# Designing an antibody Fv against a HicB family protein

The target is a HicB family protein from the Parcubacteria group, possibly a single domain of it.

Target sequence: MNQGITGRILEYVAVFEQEHDGGFSVVIPALPGCISEGDTFEEAQENIQEAAELYLSVMKERRNLIPKQSRFVVAAVGVKV

Starting Fv, with heavy and light chains each numbered sequentially: VH: QVQLVQSGAEVKKPGSSVKVSCKASGGTSPLRLISWVRQAPGQGLEWMGSILTGLGITNYAQKFQGRVTITADESTSTAYMELSSLRSEDTAVYYCARMLNFALDHWGQGTLVTVSS VL: DIQMTQSPSSVSASVGDRVTITCRASQGIGKAVNWYQQKPGKAPKLLIYAASKLQSGVPSRFSGSGSGTDFTLTISSLQPEDFATYYCQQPFNKITFGQGTKVEIK

The predicted pose of the binder on its target:
Amino acid sequence: MNQGITGRILEYVAVFEQEHDGGFSVVIPALPGCISEGDTFEEAQENIQEAAELYLSVMKERRNLIPKQSRFVVAAVGVKV
Amino acid sequence: QVQLVQSGAEVKKPGSSVKVSCKASGGTSPLRLISWVRQAPGQGLEWMGSILTGLGITNYAQKFQGRVTITADESTSTAYMELSSLRSEDTAVYYCARMLNFALDHWGQGTLVTVSS
Amino acid sequence: DIQMTQSPSSVSASVGDRVTITCRASQGIGKAVNWYQQKPGKAPKLLIYAASKLQSGVPSRFSGSGSGTDFTLTISSLQPEDFATYYCQQPFNKITFGQGTKVEIK
């Protein structure tokens, strides 16, 4: 729960990149500067969630607009080489 | 694990430009947020700007807008800060630092830039 | 922009003393405060992030607290190696640092 027992959950796209050593880096593009990492996918996921919650708590306290997650499409594009 | 190594000290004349490099090594990702912070002798820390390297998105302190350019070369894992129209008050140690979890958790060793006539 | 105001500007203390440094934000920033230690001639080192979380490798005598506008860094038992300048910092949008607090060992 984001703000309490009846709080609303906001969803954001997080982009994970797996490192050669098996760890992950992760960013939430809709939240400027929201970048984290973890030794496992689950750790990175927990860490980016904590970072995002910190970001949004500051935006709410300052009465700034909370960034909205834009609609998007993920598709494959064939590229001739 | 992450190490940030900066280019060496420089002595510059007023009106010239300086470009400081910051090379990242260790288990790094192309999605990094690199900040530049300077410190004049006997003074505190002053943020100059930041770059999100994978996307090339920059954010500059208003004081330096128009004089600072921050870039990155992902093929070499190197960020650059260029400051133009140098004045004597630009004499400072210039640091690069990585931001993760909204904290500057790794810092370069610093680069002394001395501006004198 | 959010301004960060530290106090005191400097403190002289003895080994073993409790040292408290405060930082006030000009607007509420939740727990978004970091603390750094800088020794002469060295780069800053992260001590505390998110107001109270201890960075890996930092001795447990360092602690942070606060939320909103008022934040505190505490050194529970000052050691000779704690002679340094300490900075608070808010990390959002236009990053700003406090002016620093110099801790001198008597």

All structures and binding outcomes here are a model's predictions, and none has been measured experimentally.

## Round 1: heavy T28I

Heavy T28, in CDR-H1, only grazes target E19. Changing it to isoleucine is predicted to be tolerated, with no gain, so the starting design remains the template on which changes are made. I28 keeps no lasting contact with the target, which suggests that the threonine's marginal contact contributes little.

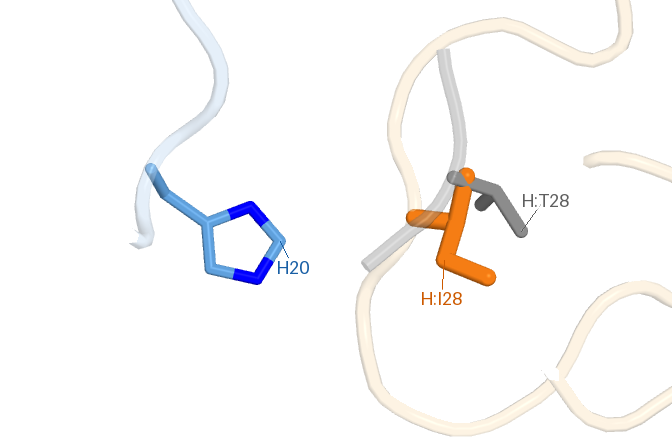
Heavy T28I near target H20, with the old side chain in gray, the new one in orange and target residues in blue. The close-ups each come from a single predicted structure, whose polar contacts are dashed; some don't hold up in repeat predictions, and the text doesn't count them.

## Round 2: heavy N101W

In CDR-H3, heavy N101 hydrogen-bonds to target S36 and pairs backbone to backbone with I35, both on a target strand. With tryptophan in its place the design ranks worse, and the change is dropped. The model cannot place this variant reliably, so its contacts are unknown. A bulky indole probably fits poorly where a small polar residue lies so close to the strand.

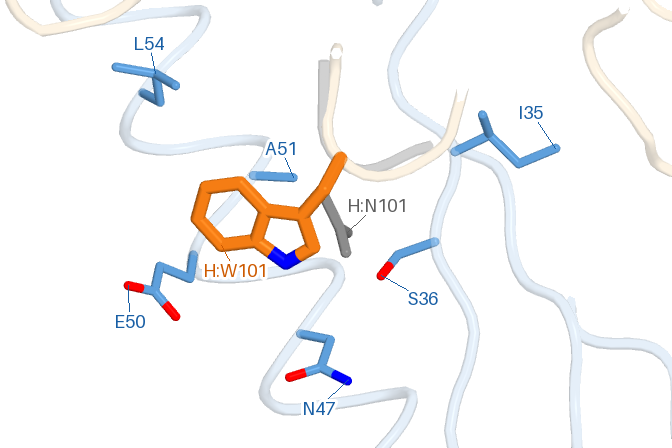
Heavy N101W with target I35, S36, N47, E50, A51 and L54.

## Round 3: heavy A103Y

This change puts tyrosine at heavy A103, a CDR-H3 residue with no persistent target contact. It is predicted to be damaging, and the template keeps alanine. No dependable bound structure emerges to explain the loss. One possibility is that the large ring crowds the neighboring loop residues that do reach the target.

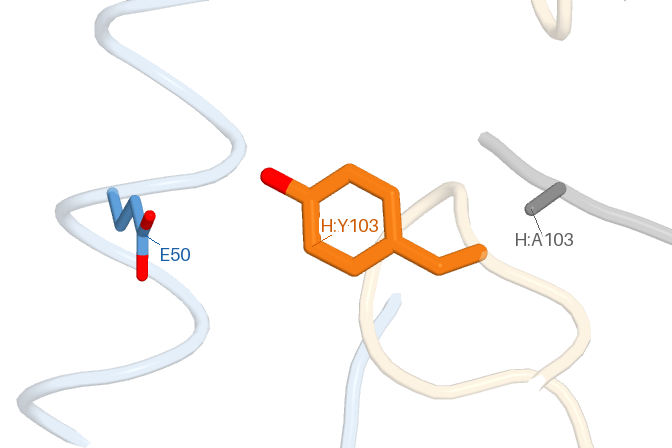
Heavy A103Y near target E50.

## Round 4: heavy F102L

The ring of heavy F102, also in CDR-H3, rests against target loop residues G33 and C34 and helix residues A51 and Y55. A leucine here is inferior by the score, so phenylalanine stays. The variant's placement is too uncertain to read contacts from. Leucine is also hydrophobic, but it may be too small to span the gap between loop and helix.

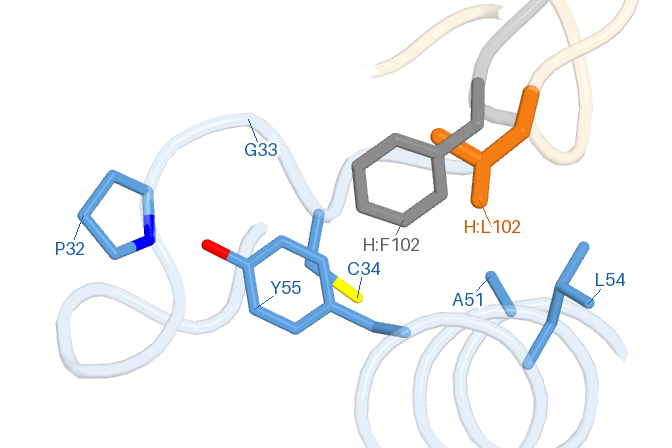
Heavy F102L among target P32, G33, C34, A51, L54 and Y55.

## Round 5: heavy L100I

Heavy L100, in CDR-H3, lies along target strand residues I35, S36 and E37. Its isomer isoleucine is predicted to boost binding, and this variant becomes the template.

I100 contacts only S36, and heavy D105 now sits near the similarly charged target E37, so the contacts do not explain the gain. Isoleucine's β-branch favors an extended backbone, which might help heavy N101 next door pair with the target strand.

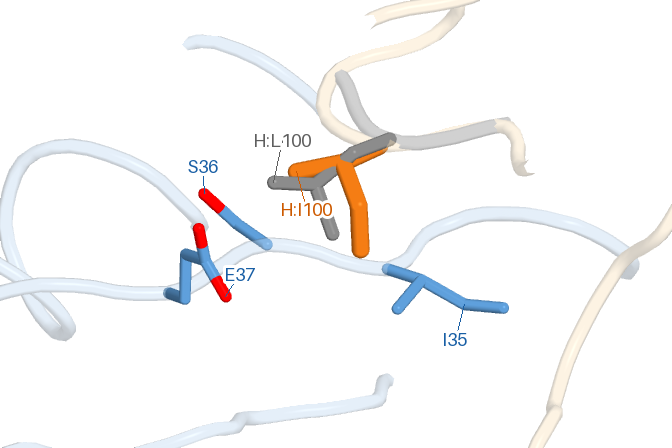
Heavy L100I beside target I35, S36 and E37.

## Round 6: heavy L52Q

In CDR-H2, heavy L52 makes only glancing contact with target I35. The glutamine variant ranks better and takes over as the template. Q52 lies against I35 and forms a hydrogen bond with the backbone of target G33. The gain likely comes from a side chain that offers both methylene groups for the hydrophobic I35 and an amide for the loop's polar backbone.

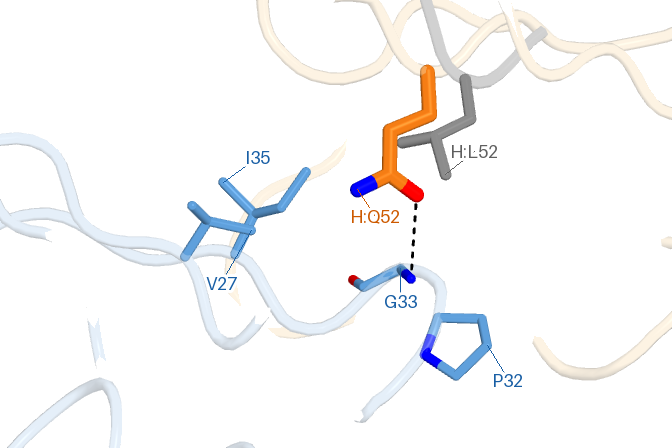
Heavy L52Q with target V27, P32, G33 and I35.

## Round 7: heavy F102Y

In the current template, heavy F102 touches target G33, C34, A51, L54 and Y55. Adding a hydroxyl to make tyrosine is predicted to be severely damaging, and the change is discarded.

Y102 hydrogen-bonds to the G33 backbone and still meets A51 and L54, but the Fv binds in a different position. Heavy T28 picks up contacts with target D21, G23 and D39. Meanwhile the heavy Q52 bond to G33, the heavy R32 contact with I35 and the heavy R98 salt bridge to E37 all disappear. The site seems too closely fitted to take the hydroxyl without displacing the Fv.

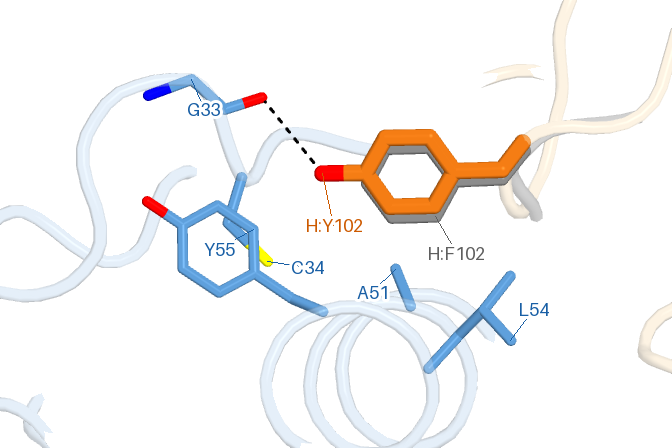
Heavy F102Y with target G33, C34, A51, L54 and Y55, the old binder overlaid on the new pose.

## Round 8: heavy S29N

Heavy S29, in CDR-H1, sits against target E19. Asparagine at this position ranks about level with the template, which is kept. N29 just brushes target E17, while heavy T28 gains a hydrogen bond to the E19 backbone. The loop appears to trade one minor contact for another.

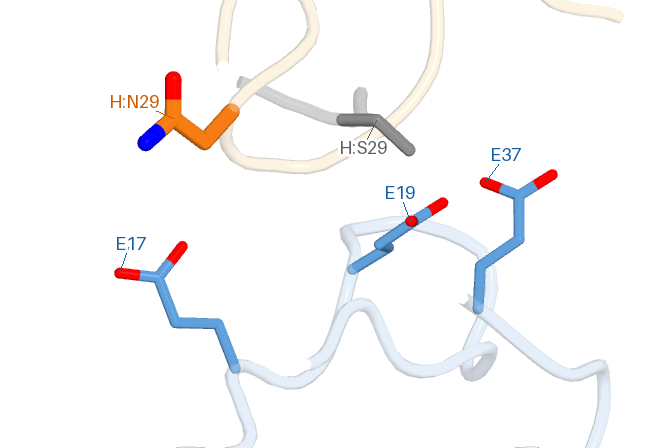
Heavy S29N near target E17, E19 and E37.

## Round 9: heavy I100A

Heavy I100, which contacts target S36, is shortened to alanine. Predicted binding is sharply diminished, and isoleucine is retained. A100 hardly reaches target I35, and new contacts from heavy R32 to target S25 and from light A32 to target L54 do not compensate. Since leucine and isoleucine both do better, the position probably needs hydrophobic bulk, with its shape deciding the rest.

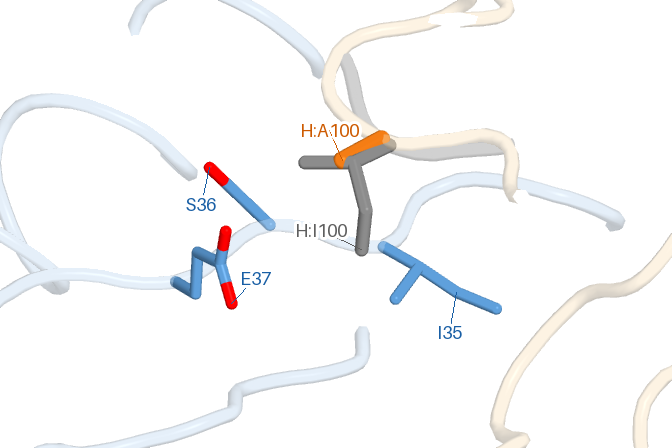
Heavy I100A beside target I35, S36 and E37.

## Round 10: heavy S29R

Arginine now replaces heavy S29, the serine that touches target E19. By the score the variant is neither superior nor inferior, and the template stands. This is despite R29 lying against target E19 and E37 and forming salt bridges with D21, E37 and D39. Light A32 also gains contact with target L54. The new ion pairs may only repay the cost of desolvating and ordering a long, flexible side chain.

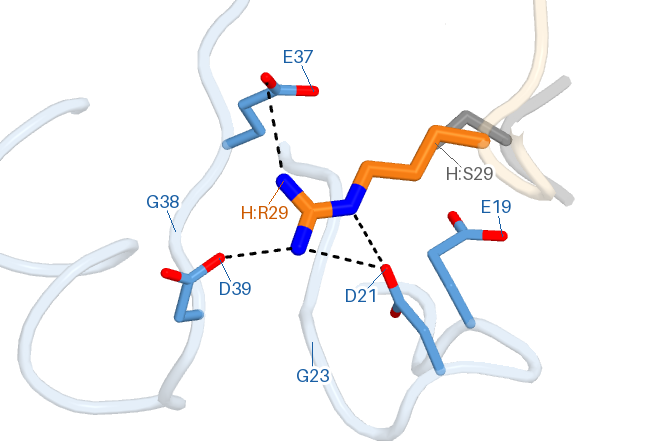
Heavy S29R with target E19, D21, G23, E37, G38 and D39.

## Round 11: light G30L

Light G30, in CDR-L1, hydrogen-bonds through its backbone to E61 on the target helix. Substituting leucine is predicted to diminish binding, so it is not carried forward.

L30 contacts target S57, V58 and E61, but the backbone hydrogen bond is gone. Elsewhere heavy F102 loses target L54, and heavy L55 gains target P29. Leucine's bulk may nudge the Fv off its best fit against the helix.

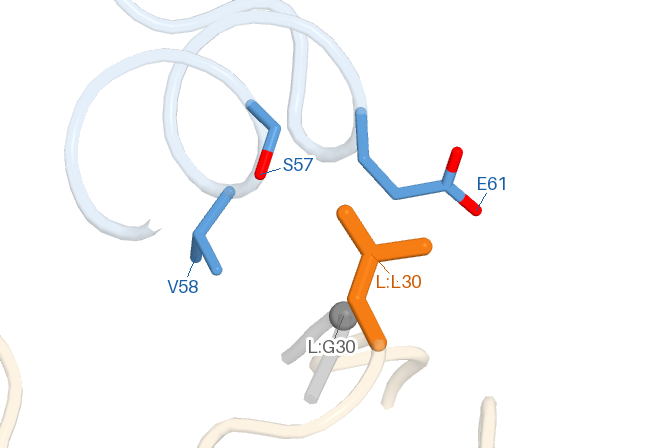
Light G30L against target S57, V58 and E61.

## Round 12: heavy P30H

Heavy P30, in CDR-H1, has faint contacts with target E17 and S25. Histidine is predicted to be tolerated there, without improving on the template, and proline stays. H30 only skims E17. Neither residue engages the target much, which likely explains why the swap matters so little.

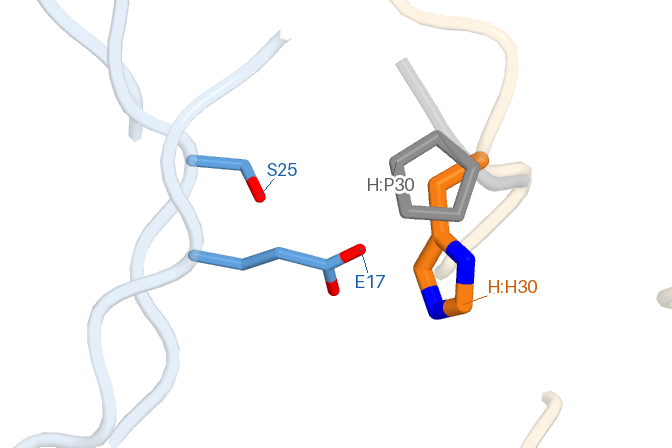
Heavy P30H near target E17 and S25.

## Round 13: light G28S

In CDR-L1, light G28 is just within reach of target E61 and R62. The serine variant ranks essentially the same and is set aside. S28 does form a hydrogen bond with E61, but at the rim of the interface that bond may be worth no more than one to water.

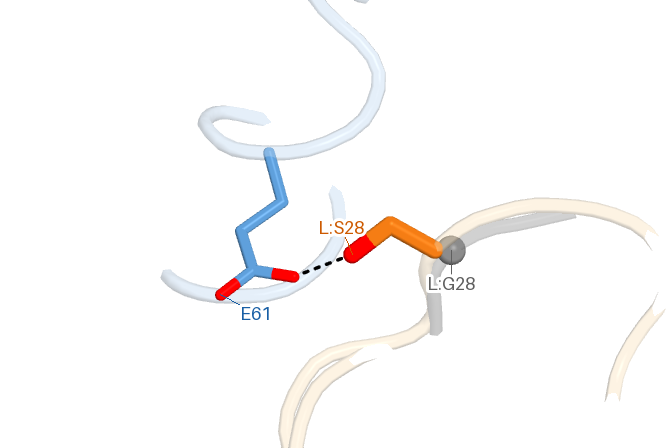
Light G28S beside target E61.

## Round 14: heavy S29D

This round exchanges heavy S29, in contact with target E19, for aspartate. Predicted binding is about unchanged, so the template keeps serine. D29 brings its negative charge near target E17 at no evident cost. With asparagine, arginine and aspartate all comparable to serine, the position is probably exposed and flexible enough for charge to count for little.

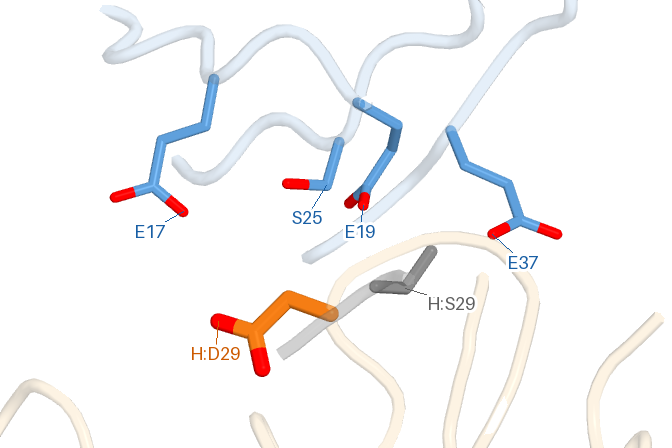
Heavy S29D with target E17, E19, S25 and E37.

## Round 15: light Q27H

Light Q27, in CDR-L1, hydrogen-bonds to target R62. A change to histidine is predicted to be tolerated but brings no advantage, and glutamine remains. H27 has no consistent target contact. Losing the bond so cheaply suggests that it is peripheral.

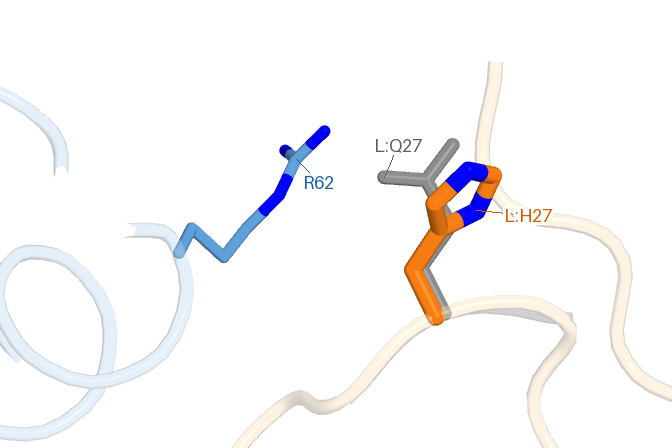
Light Q27H near target R62.

## Round 16: light G30S

Light G30, whose backbone bonds to target E61, is changed to serine. The result is superior by the score and becomes the new template.

S30 preserves the backbone bond to E61, fits against target S57 and V58, and adds a hydrogen bond to S57. Serine seems small enough to fill the space that glycine leaves without disturbing the fit as leucine does, and its hydroxyl suits the polar S57.

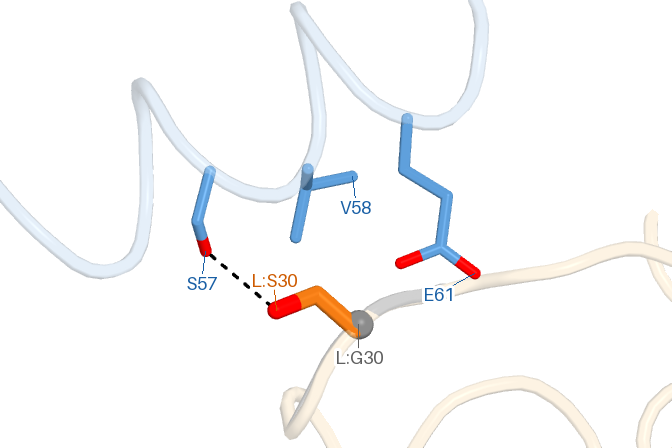
Light G30S against target S57, V58 and E61.

## Round 17: light K94P

Light K94, in CDR-L3, has no regular contact with the target. With proline there, the design ranks on a par with the template, which is left as it is. P94 does not engage the target either. Nearby, light F92 exchanges target L54 for M59 while light A32 picks up L54, a reshuffle of hydrophobic contacts that appears to balance out.

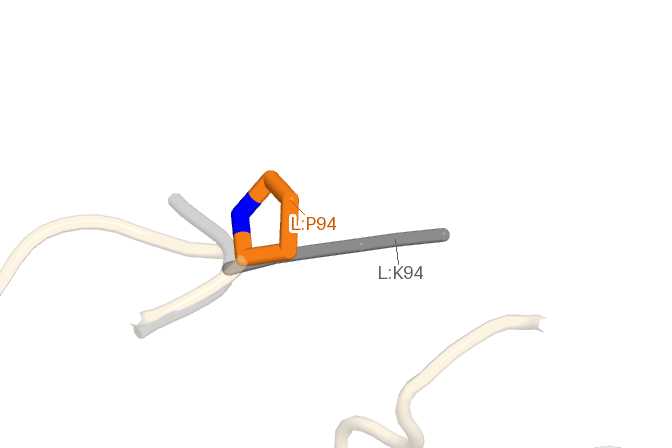
Light K94P, with no target residue close enough to be drawn.

## The resulting design

The best design overall carries heavy L100I, heavy L52Q and light G30S. It ranks far better than the start, and its interface is predicted with confidence.

Final sequence: VH: QVQLVQSGAEVKKPGSSVKVSCKASGGTSPLRLISWVRQAPGQGLEWMGSIQTGLGITNYAQKFQGRVTITADESTSTAYMELSSLRSEDTAVYYCARMINFALDHWGQGTLVTVSS VL: DIQMTQSPSSVSASVGDRVTITCRASQGISKAVNWYQQKPGKAPKLLIYAASKLQSGVPSRFSGSGSGTDFTLTISSLQPEDFATYYCQQPFNKITFGQGTKVEIK

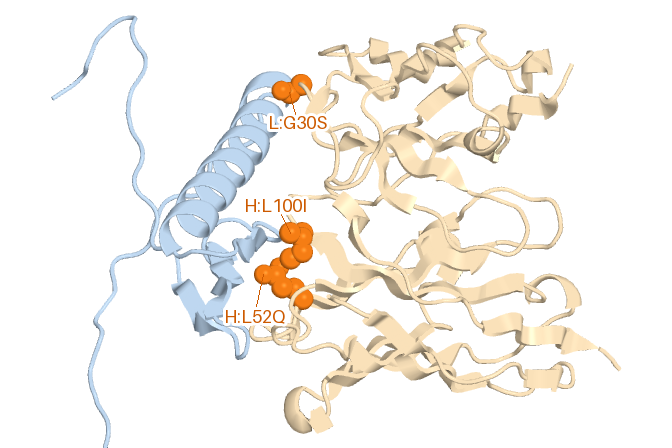
The whole final complex, with the target in pale blue, the binder in pale orange and side chains that differ from the start as orange spheres.

## What this target wants from a binder

The predictions favor a heavy chain fitted closely to the target's G33–E37 loop and strand. Heavy 100 needs hydrophobic bulk, with isoleucine preferred to leucine and alanine far behind. Heavy N101 supplies compact hydrogen bonding to target I35 and S36, and heavy F102 bridges the loop and the helix at A51 and Y55. At heavy 52, glutamine combines contact with I35 and a bond to the G33 backbone.

Along the target helix, the predictions favor a small polar residue at light 30, where serine engages S57, V58 and E61. Light F92 covers target L54, Y55 and V58, and heavy L33 meets G33 and I35. Salt bridges join heavy R32 to target E17, heavy R98 to E37 and light K53 to E50. These five binder residues are never varied, so their importance is inferred from the structure alone.

The changes to avoid, by the same predictions, are large aromatics at heavy 101 and 103, leucine or tyrosine at heavy 102, alanine at heavy 100 and leucine at light 30. Heavy 28–30 and light 27, 28 and 94 accept the substitutions tried but gain nothing, even from new salt bridges or hydrogen bonds. The model favors a close fit at the core over additional contacts at the rim.